Client: The target is a polyketide cyclase from Caldilineaceae, possibly just one domain of it.

Target sequence: MTAPRFSVEATIQIHAATGAVWEKFRQVADWPRWNPEIVSARWLQGPPWEEDSVLELRHRSLFGRVVTTTAVIRMAASQDISSKTVVWESQGAGMVAVHTAQFSDNLGGCRLYARHTYHGWPALLLALLRGRQEAKLRQAMAALKAYVEQR

Starting binder sequence: MKKDDEFNEVAEFRKKDKNGKELSGILLKVLKYIDKETNEPYYDVKVLNMDTGDKETKPRLTKEELKKLIKKAIKDGYELIGADKDFDLDLN

The predicted pose of the binder on its target:
Amino acid sequence: MTAPRFSVEATIQIHAATGAVWEKFRQVADWPRWNPEIVSARWLQGPPWEEDSVLELRHRSLFGRVVTTTAVIRMAASQDISSKTVVWESQGAGMVAVHTAQFSDNLGGCRLYARHTYHGWPALLLALLRGRQEAKLRQAMAALKAYVEQR
Amino acid sequence: MKKDDEFNEVAEFRKKDKNGKELSGILLKVLKYIDKETNEPYYDVKVLNMDTGDKETKPRLTKEELKKLIKKAIKDGYELIGADKDFDLDLN
Repeated sequence: MTAPRFSVEATIQIHAATGAVWEKFRQVADWPRWNPEIVSARWLQGPPWEEDSVLELRHRSLFGRVVTTTAVIRMAASQDISSKTVVWESQGAGMVAVHTAQFSDNLGGCRLYARHTYHGWPALLLALLRGRQEAKLRQAMAALKAYVEQR
Repeated sequence: MKKDDEFNEVAEFRKKDKNGKELSGILLKVLKYIDKETNEPYYDVKVLNMDTGDKETKPRLTKEELKKLIKKAIKDGYELIGADKDFDLDLN
């Protein structure tokens, strides 16, 4: 039937305008500058953050190996409103992962909501490690916050 | 093709979960088009499930059809996340 599903999500407040946060985040080539898990990121096909564009990520696995994944953009970032929502889908290690980042105006700054949903039998193992997966997500979000706020 | 018309995203909503406290994985986007031949606006509403990537579009709504749809969405727990500054539906 359907494959098992496991999600983690988190929200963080960033003390910078939503547009400023988005300008830093959308520059995928700069992701290694703030995200220690990312070795490199680049667009393989299509315009940045447009539907069906393809992003190549080289990142560290749980065991320190550098792995390469490709991700397809499922929802384009808006250029017309202040909030930015992007959704991308990646595959690897017997899983399909759907990732969401949403940047919205909040309390004079930016609220970042992030969600990762994993599909497949390995997702059952990730569910046993929910606390660690949530902490990893929050650490990445905090790193972006520090990057944006200290510049 | 019918999608040659210029468009803008004018609003984005997210649905709250059944408890009404947290935002669910359901996103609603409103796109405004201007018909090149009639110079009249029309609207598409896209609904996305952020957990699965599934998308559904309600195409070519009039302003009045959009207004009714958005009023119902708000009653069903959707919350406005962002809107174009000129976007005004008069939902009262």

Consultant: The structures and binding outcomes here are all computed predictions, not measurements.

Client: Is the binder's L48F variant predicted to improve on the starting design?

Consultant: Yes, an improvement. The starting design has no reliably modelled placement on the target, whereas F48, on the binder's third strand, rests against target M75 and V87. The broader aromatic side chain probably covers this hydrophobic patch better than leucine can. This variant becomes the parent, the design that receives the next substitution.

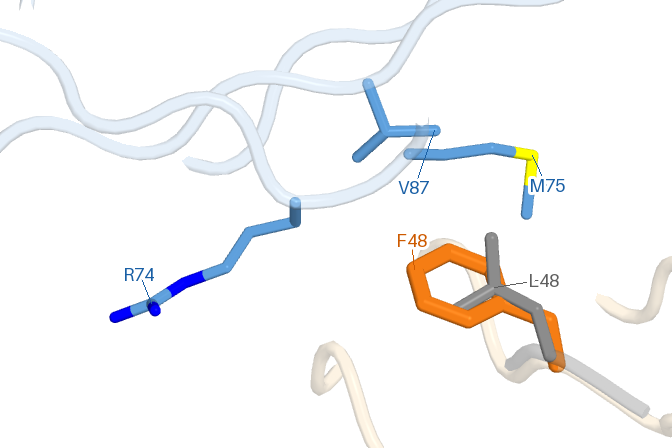
L48F beside target R74, M75 and V87, with the old side chain gray, the new one orange and target residues blue. Throughout, dashed lines are the polar contacts of just the one model drawn; the text follows the consensus of the predictions, so the two can differ.

Client: How is predicted binding affected by K29Y?

Consultant: Negatively, by a wide margin. K29, on the binder's second strand, lies against target M75, but with tyrosine the complex no longer takes a definite shape. A stiff ring may not fit where a slender, flexible, positive side chain does.

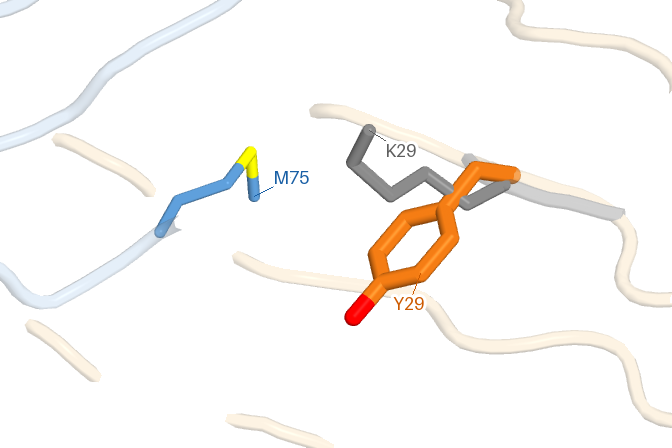
K29Y laid onto the parent's pose, near target M75.

Client: Suppose I say L27V would impair recognition of the target. True?

Consultant: True, recognition is predicted to suffer. L27, also on the second strand, touches target M75 and T85, while the shorter valine reaches only M75. Some contacts form elsewhere, but binder D51 and E79 lose their salt bridges to target R5 and R111. Leucine's extra reach seems to help seat the strand.

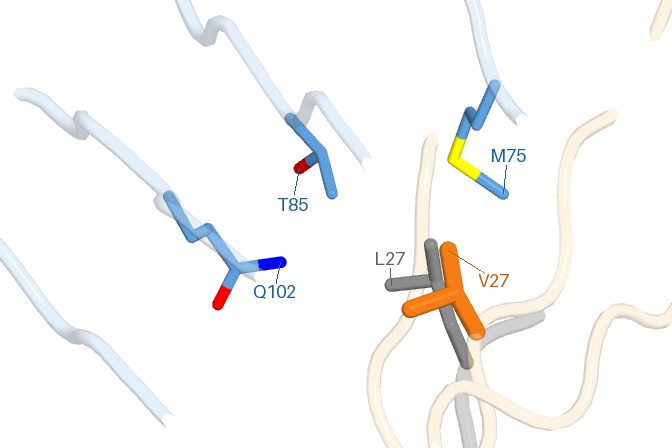
L27V with target M75, T85 and Q102.

Client: How would you characterise the impact of E12G on the bound state?

Consultant: The modelled bound state is strongly destabilised. E12, on the binder's first strand, leans on target I81 and hydrogen-bonds to target S83 and T85. Glycine has no side chain for either job and tends to loosen strands, which may be why no dependable pose emerges.

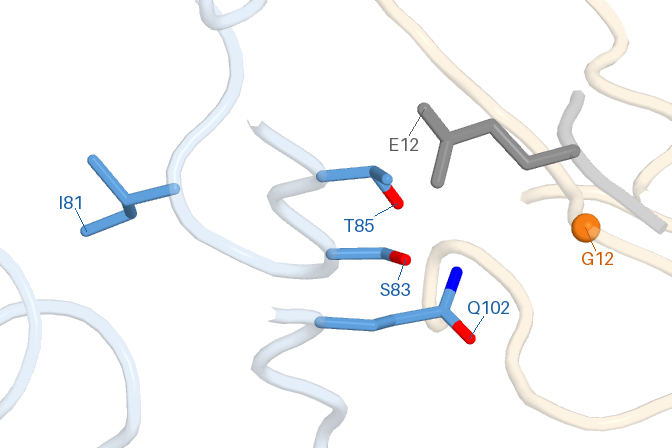
E12G with target I81, S83, T85 and Q102.

Client: Is K29R expected to bind better than the parent?

Consultant: No, it's on par. Arginine keeps lysine's contact with target M75, adds one with S78, and hydrogen-bonds to the backbone of A76 and T85. However, binder E9 comes close to the like-charged target D80, and binder E79 loses its salt bridge to target R111. Those changes may cancel the gains. The parent keeps K29.

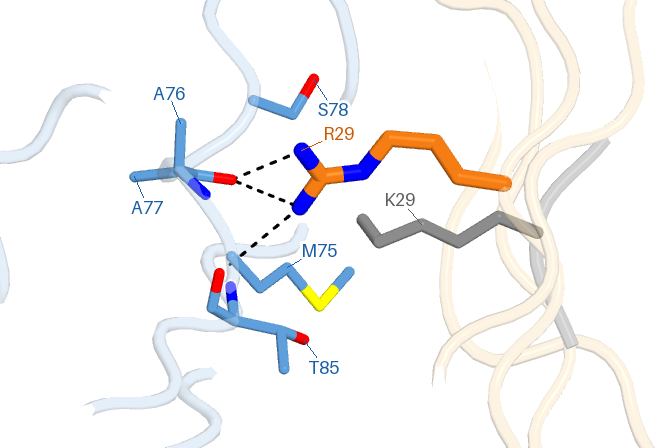
K29R with target M75, A76, S78 and T85.

Client: What do L23F, F48Y and I81R together do to predicted binding?

Consultant: They weaken it. In the parent, binder L23 touches target E9, binder F48 covers target M75 and V87, and binder I81 meets target Q102. The variant has no well-defined docking position. A new hydroxyl at the hydrophobic patch could be costly, as could the added bulk or charge elsewhere, but the effects can't be separated.

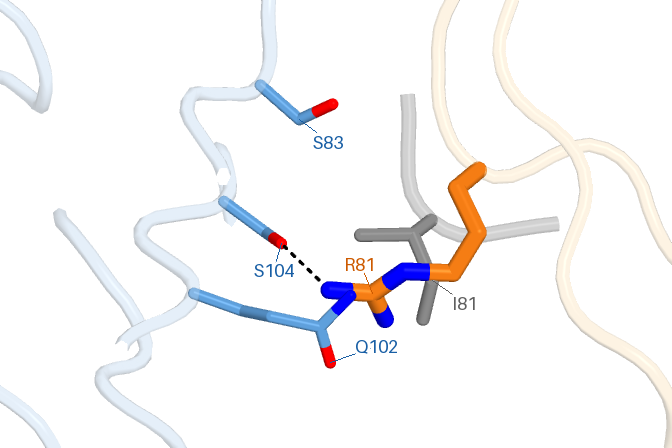
The binder's I81R with target S83, Q102 and S104.

Client: My claim is that E12Y would impair recognition. Is that so?

Consultant: Yes, it is predicted to be severely impaired. Glutamate's contact with target I81 and its hydrogen bonds to target S83 and T85 give way to an uncertain pose. Since both glycine and tyrosine fare badly, merely filling the space seems insufficient. The site probably needs glutamate's shape and hydrogen-bond acceptors.

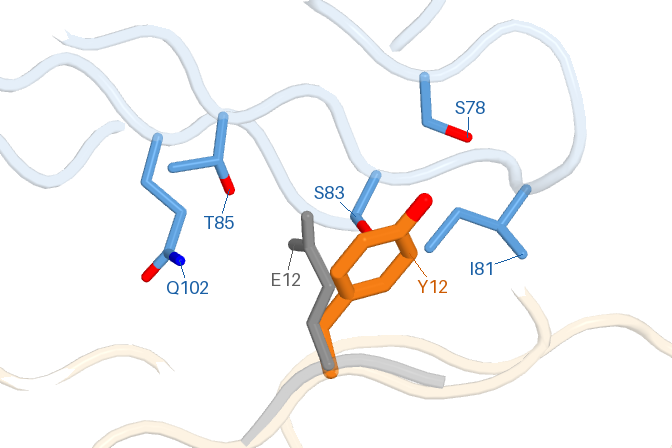
E12Y laid onto the parent's pose, near target I81, S83 and T85.

Client: What happens to the bound state with E9D, K29R and M50L?

Consultant: It is greatly stabilised in the prediction. Binder E9 touches target I81 and hydrogen-bonds to S78 and, through its own backbone, to D80. The shorter D9 nestles against target S78 and I81 and bonds to the Q79 backbone. R29 again adds target S78 and the A76 and T85 backbone to its M75 contact, and L50, in a binder loop, touches target T100 as methionine does. Binder R14 also gains a hydrogen bond to target Q102, and binder D54 a salt bridge to target R74.

K29R alone is neutral, so the gain seems to need at least one of the other substitutions. Aspartate may ease the repulsion from target D80 seen in that variant, though this isn't isolated. All three go into the new parent.

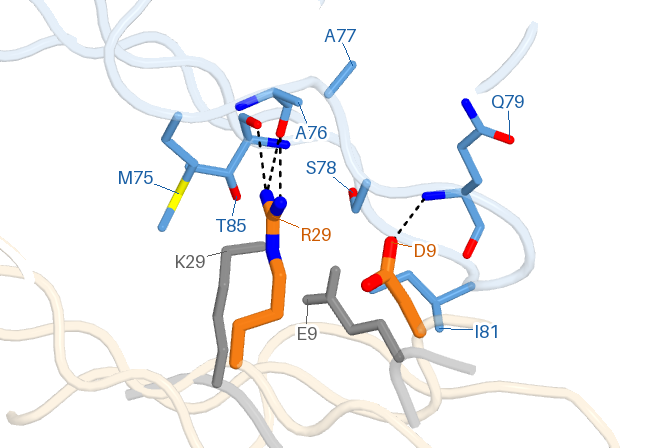
E9D and K29R with target M75, A76, S78, Q79, I81 and T85.

Client: Does combining D9L, E12K and D54Y improve predicted binding?

Consultant: No, it's a big step backward, with no trustworthy pose. The binder gives up the acidic groups behind D9's bond to the target Q79 backbone, E12's bonds to target S83 and T85, and D54's salt bridge to target R74. Charge reversal at 12 is a plausible cause, given that position's sensitivity, but any of these could contribute.

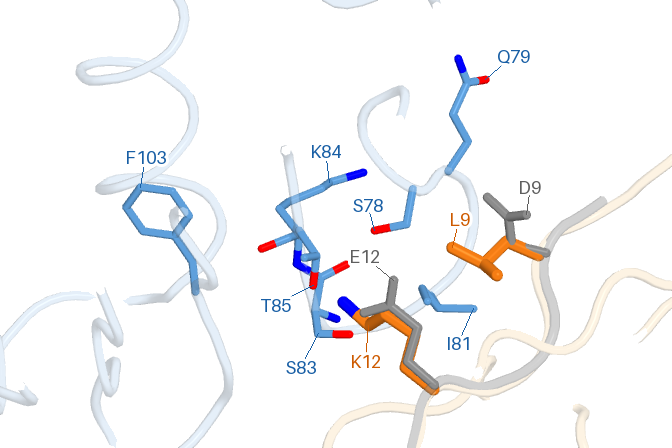
E12K and D9L laid onto the parent's pose, near target S78, Q79, I81, S83 and T85.

Client: How does R29Q affect modelled binding?

Consultant: Very negatively. Glutamine still touches target M75 but loses arginine's contact with S78 and its bonds to the A76 and T85 backbone. Binder D9 and D54 also lose their links to target Q79 and R74. Arginine's length and hydrogen-bond donors probably hold this region together in a way the shorter, neutral amide cannot.

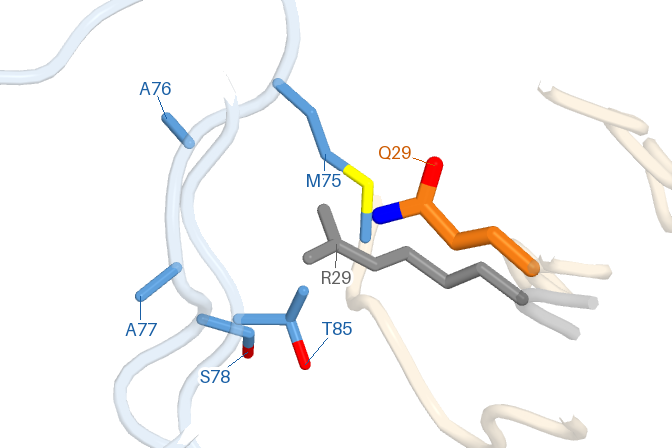
R29Q with target M75, A76, S78 and T85.

Client: True or false: G82K would impair recognition?

Consultant: True, and the predicted loss is large. G82, on the binder's fifth strand, only grazes the target loop at I81, S82 and S83, yet lysine there leaves the binder without a clear placement. There may be no room for a long side chain, or the backbone may need glycine's flexibility.

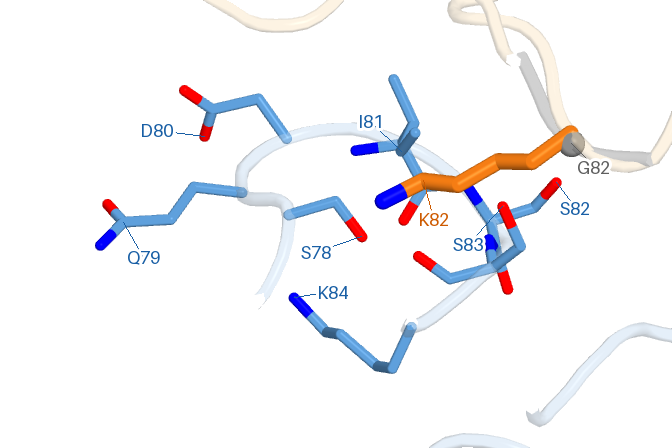
G82K laid onto the parent's pose, near target I81, S82 and S83.

Client: How would you describe the bound state after R14L, R29K and L50I?

Consultant: It is predicted to be much less stable. Binder R14 bonds to target Q102 and lies against Y113, whereas leucine makes no lasting contact. K29 keeps only arginine's bond to the target A76 backbone. I50 touches target V87 and meets T100 through a backbone hydrogen bond, while neighbouring binder D51 slips off target R5 and T117. Losing the arginines' reach is a reasonable explanation, but no single substitution can be blamed.

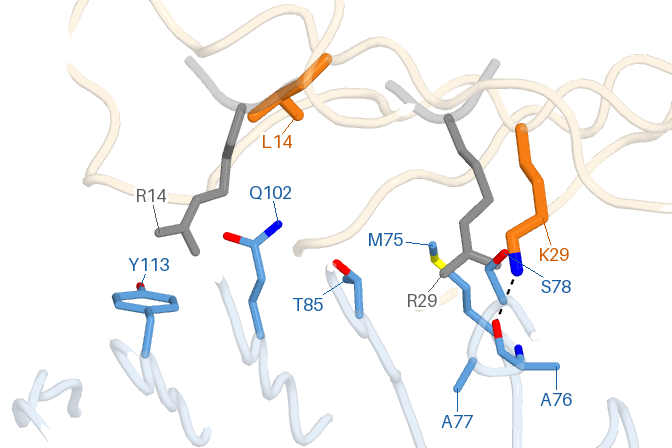
R29K and R14L with target M75, A76, S78, T85, Q102 and Y113.

Client: Is the variant with L23R, I81L and A83W a predicted improvement?

Consultant: No, it's level with the parent, which stays. Binder positions 23 and 83 keep their hydrogen bonds to target R115 and S82, and binder L81 touches target Q102 just as isoleucine does. The bonds at 23 and 83 use the binder's backbone, which probably explains why such different side chains are tolerated.

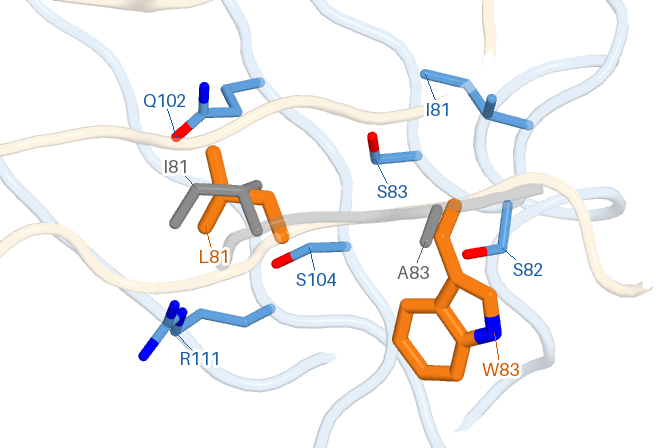
The binder's I81L and A83W with target S82, S83 and Q102.

Client: And how is binding affected by E12Q?

Consultant: The predicted effect is sharply negative. Glutamine keeps the contact with target I81 and the bond to T85, but loses the bond to target S83. Binder R29 also lets go of target A76, S78 and T85. Since glutamine is nearly glutamate's size, the carboxylate itself appears to matter, perhaps both to accept hydrogen bonds and to position R29.

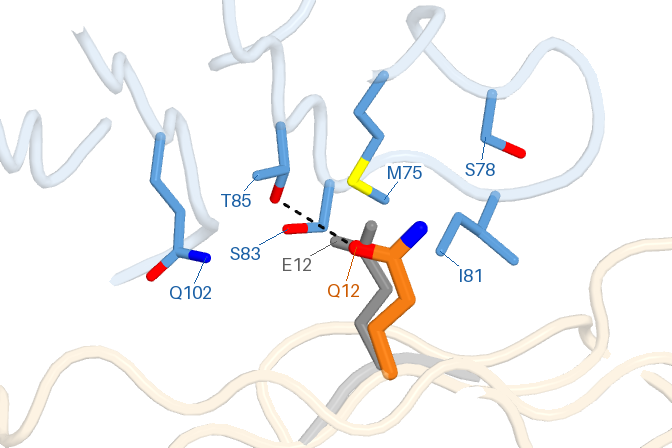
E12Q with target S78, I81, S83 and T85.

Client: Would it be true to say K55S impairs recognition?

Consultant: Not true; predicted recognition stays steady. K55, on the binder's fourth strand, forms a salt bridge with target E51, while serine makes no persistent contact. Binder L23's backbone bond to target R115 also goes. The salt bridge may be worth little because water competes for both charges. The parent retains K55.

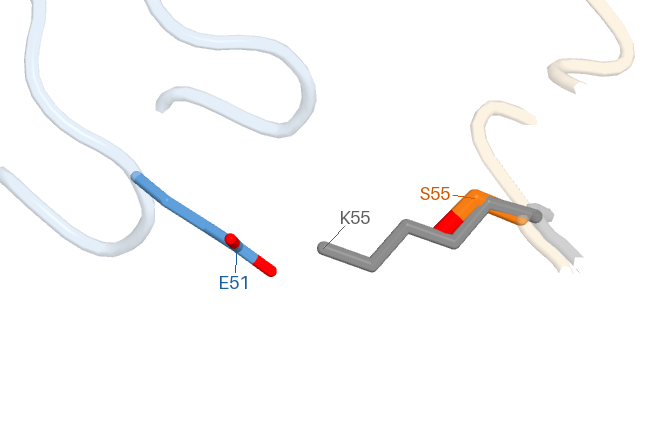
K55S with target E51.

Client: What is the impact of D9Q, A11W and E22D on the bound state?

Consultant: The computed complex is heavily destabilised, and its arrangement becomes uncertain. In the parent, binder D9 fits against target S78, Q79 and I81, while binder A11 and E22 just brush target I81 and E9, respectively. A longer, neutral residue at 9 or a bulky tryptophan at 11 could disturb the fit to that loop, but the cause is unresolved.

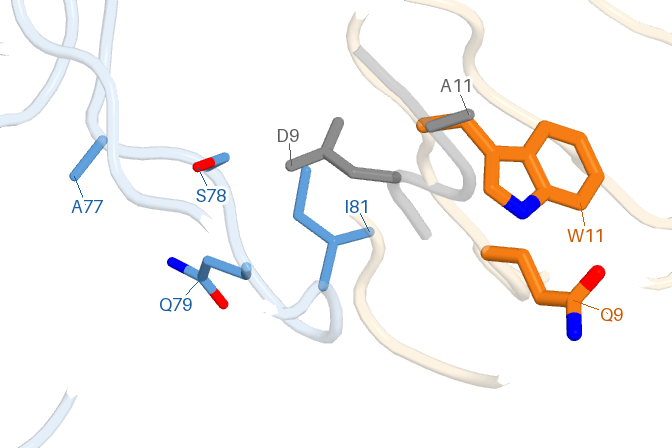
D9Q and A11W laid onto the parent's pose, near target S78, Q79 and I81.

Client: Does D9V improve on the parent?

Consultant: No, it's a predicted step backward. Valine still touches target S78 and gains a bond from its backbone to D80, but loses the target I81 contact and the bond to the Q79 backbone. Binder R29, D54 and A83 also lose contacts. A small acidic group able to accept a hydrogen bond seems to suit this loop better than a branched hydrocarbon.

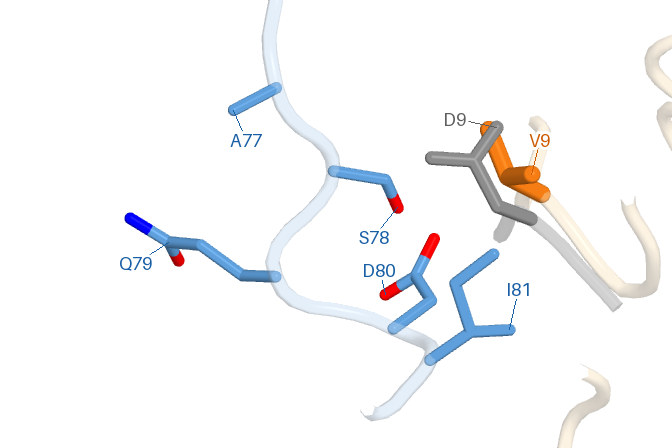
D9V with target S78, Q79, D80 and I81.

Client: How does predicted binding respond to G25D?

Consultant: Positively. G25, on the binder's second strand, scarcely meets target R115, whereas aspartate lies against it and forms a salt bridge. Binder K16 also pairs with target E9. The new negative charge probably helps offset binder R14 and K16, both now near the positive R115. A few contacts go, including binder D9's with target I81, but this variant becomes the parent.

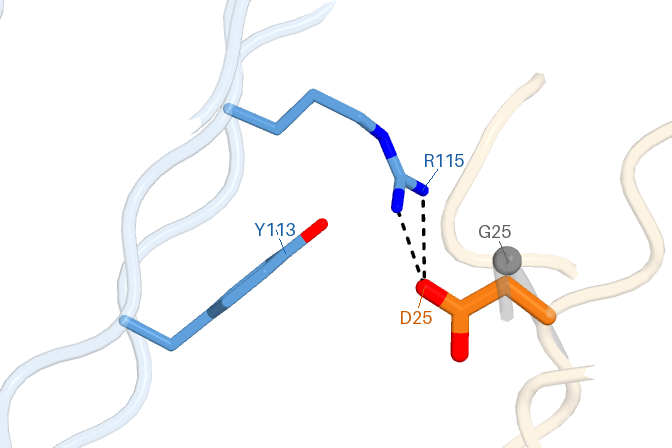
G25D with target Y113 and R115.

Client: Which design is best overall?

Consultant: That one, carrying E9D, G25D, K29R, L48F and M50L. It is predicted to bind far better than the starting design, with a confidently modelled interface.

Final binder sequence: MKKDDEFNDVAEFRKKDKNGKELSDILLRVLKYIDKETNEPYYDVKVFNLDTGDKETKPRLTKEELKKLIKKAIKDGYELIGADKDFDLDLN

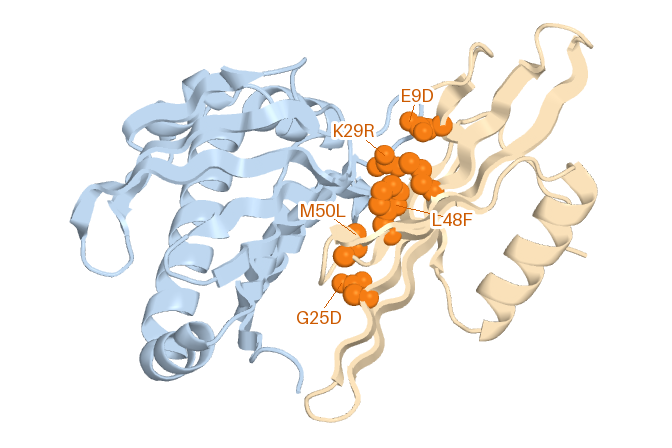
The whole final complex, with the target pale blue, the binder pale orange and side chains that differ from the start as orange spheres.

Client: So what does this target want from a binder?

Consultant: Around target residues 75 to 85, the predictions favor precise polar contacts beside hydrophobic ones. That means binder glutamate at 12 for target S83 and T85, aspartate at 9 for S78 and the Q79 backbone, and, in this final setting, arginine at 29 for the A76 and T85 backbone. Binder leucine at 27 and phenylalanine at 48 cover target M75.

They also favor acidic partners for target R115, supplied by binder D25 and D51, with D51 also pairing with target R5. Binder R14 reaches target Q102 and Y113, and binder L50 sits at target T100, though their individual worth is untested. Binder positions 23, 55 and 83 appear more forgiving.

The predictions argue against replacing binder E12, even with glutamine, shortening L27, putting tyrosine or glutamine at 29, using valine at 9, or swapping G82 for a long side chain such as lysine.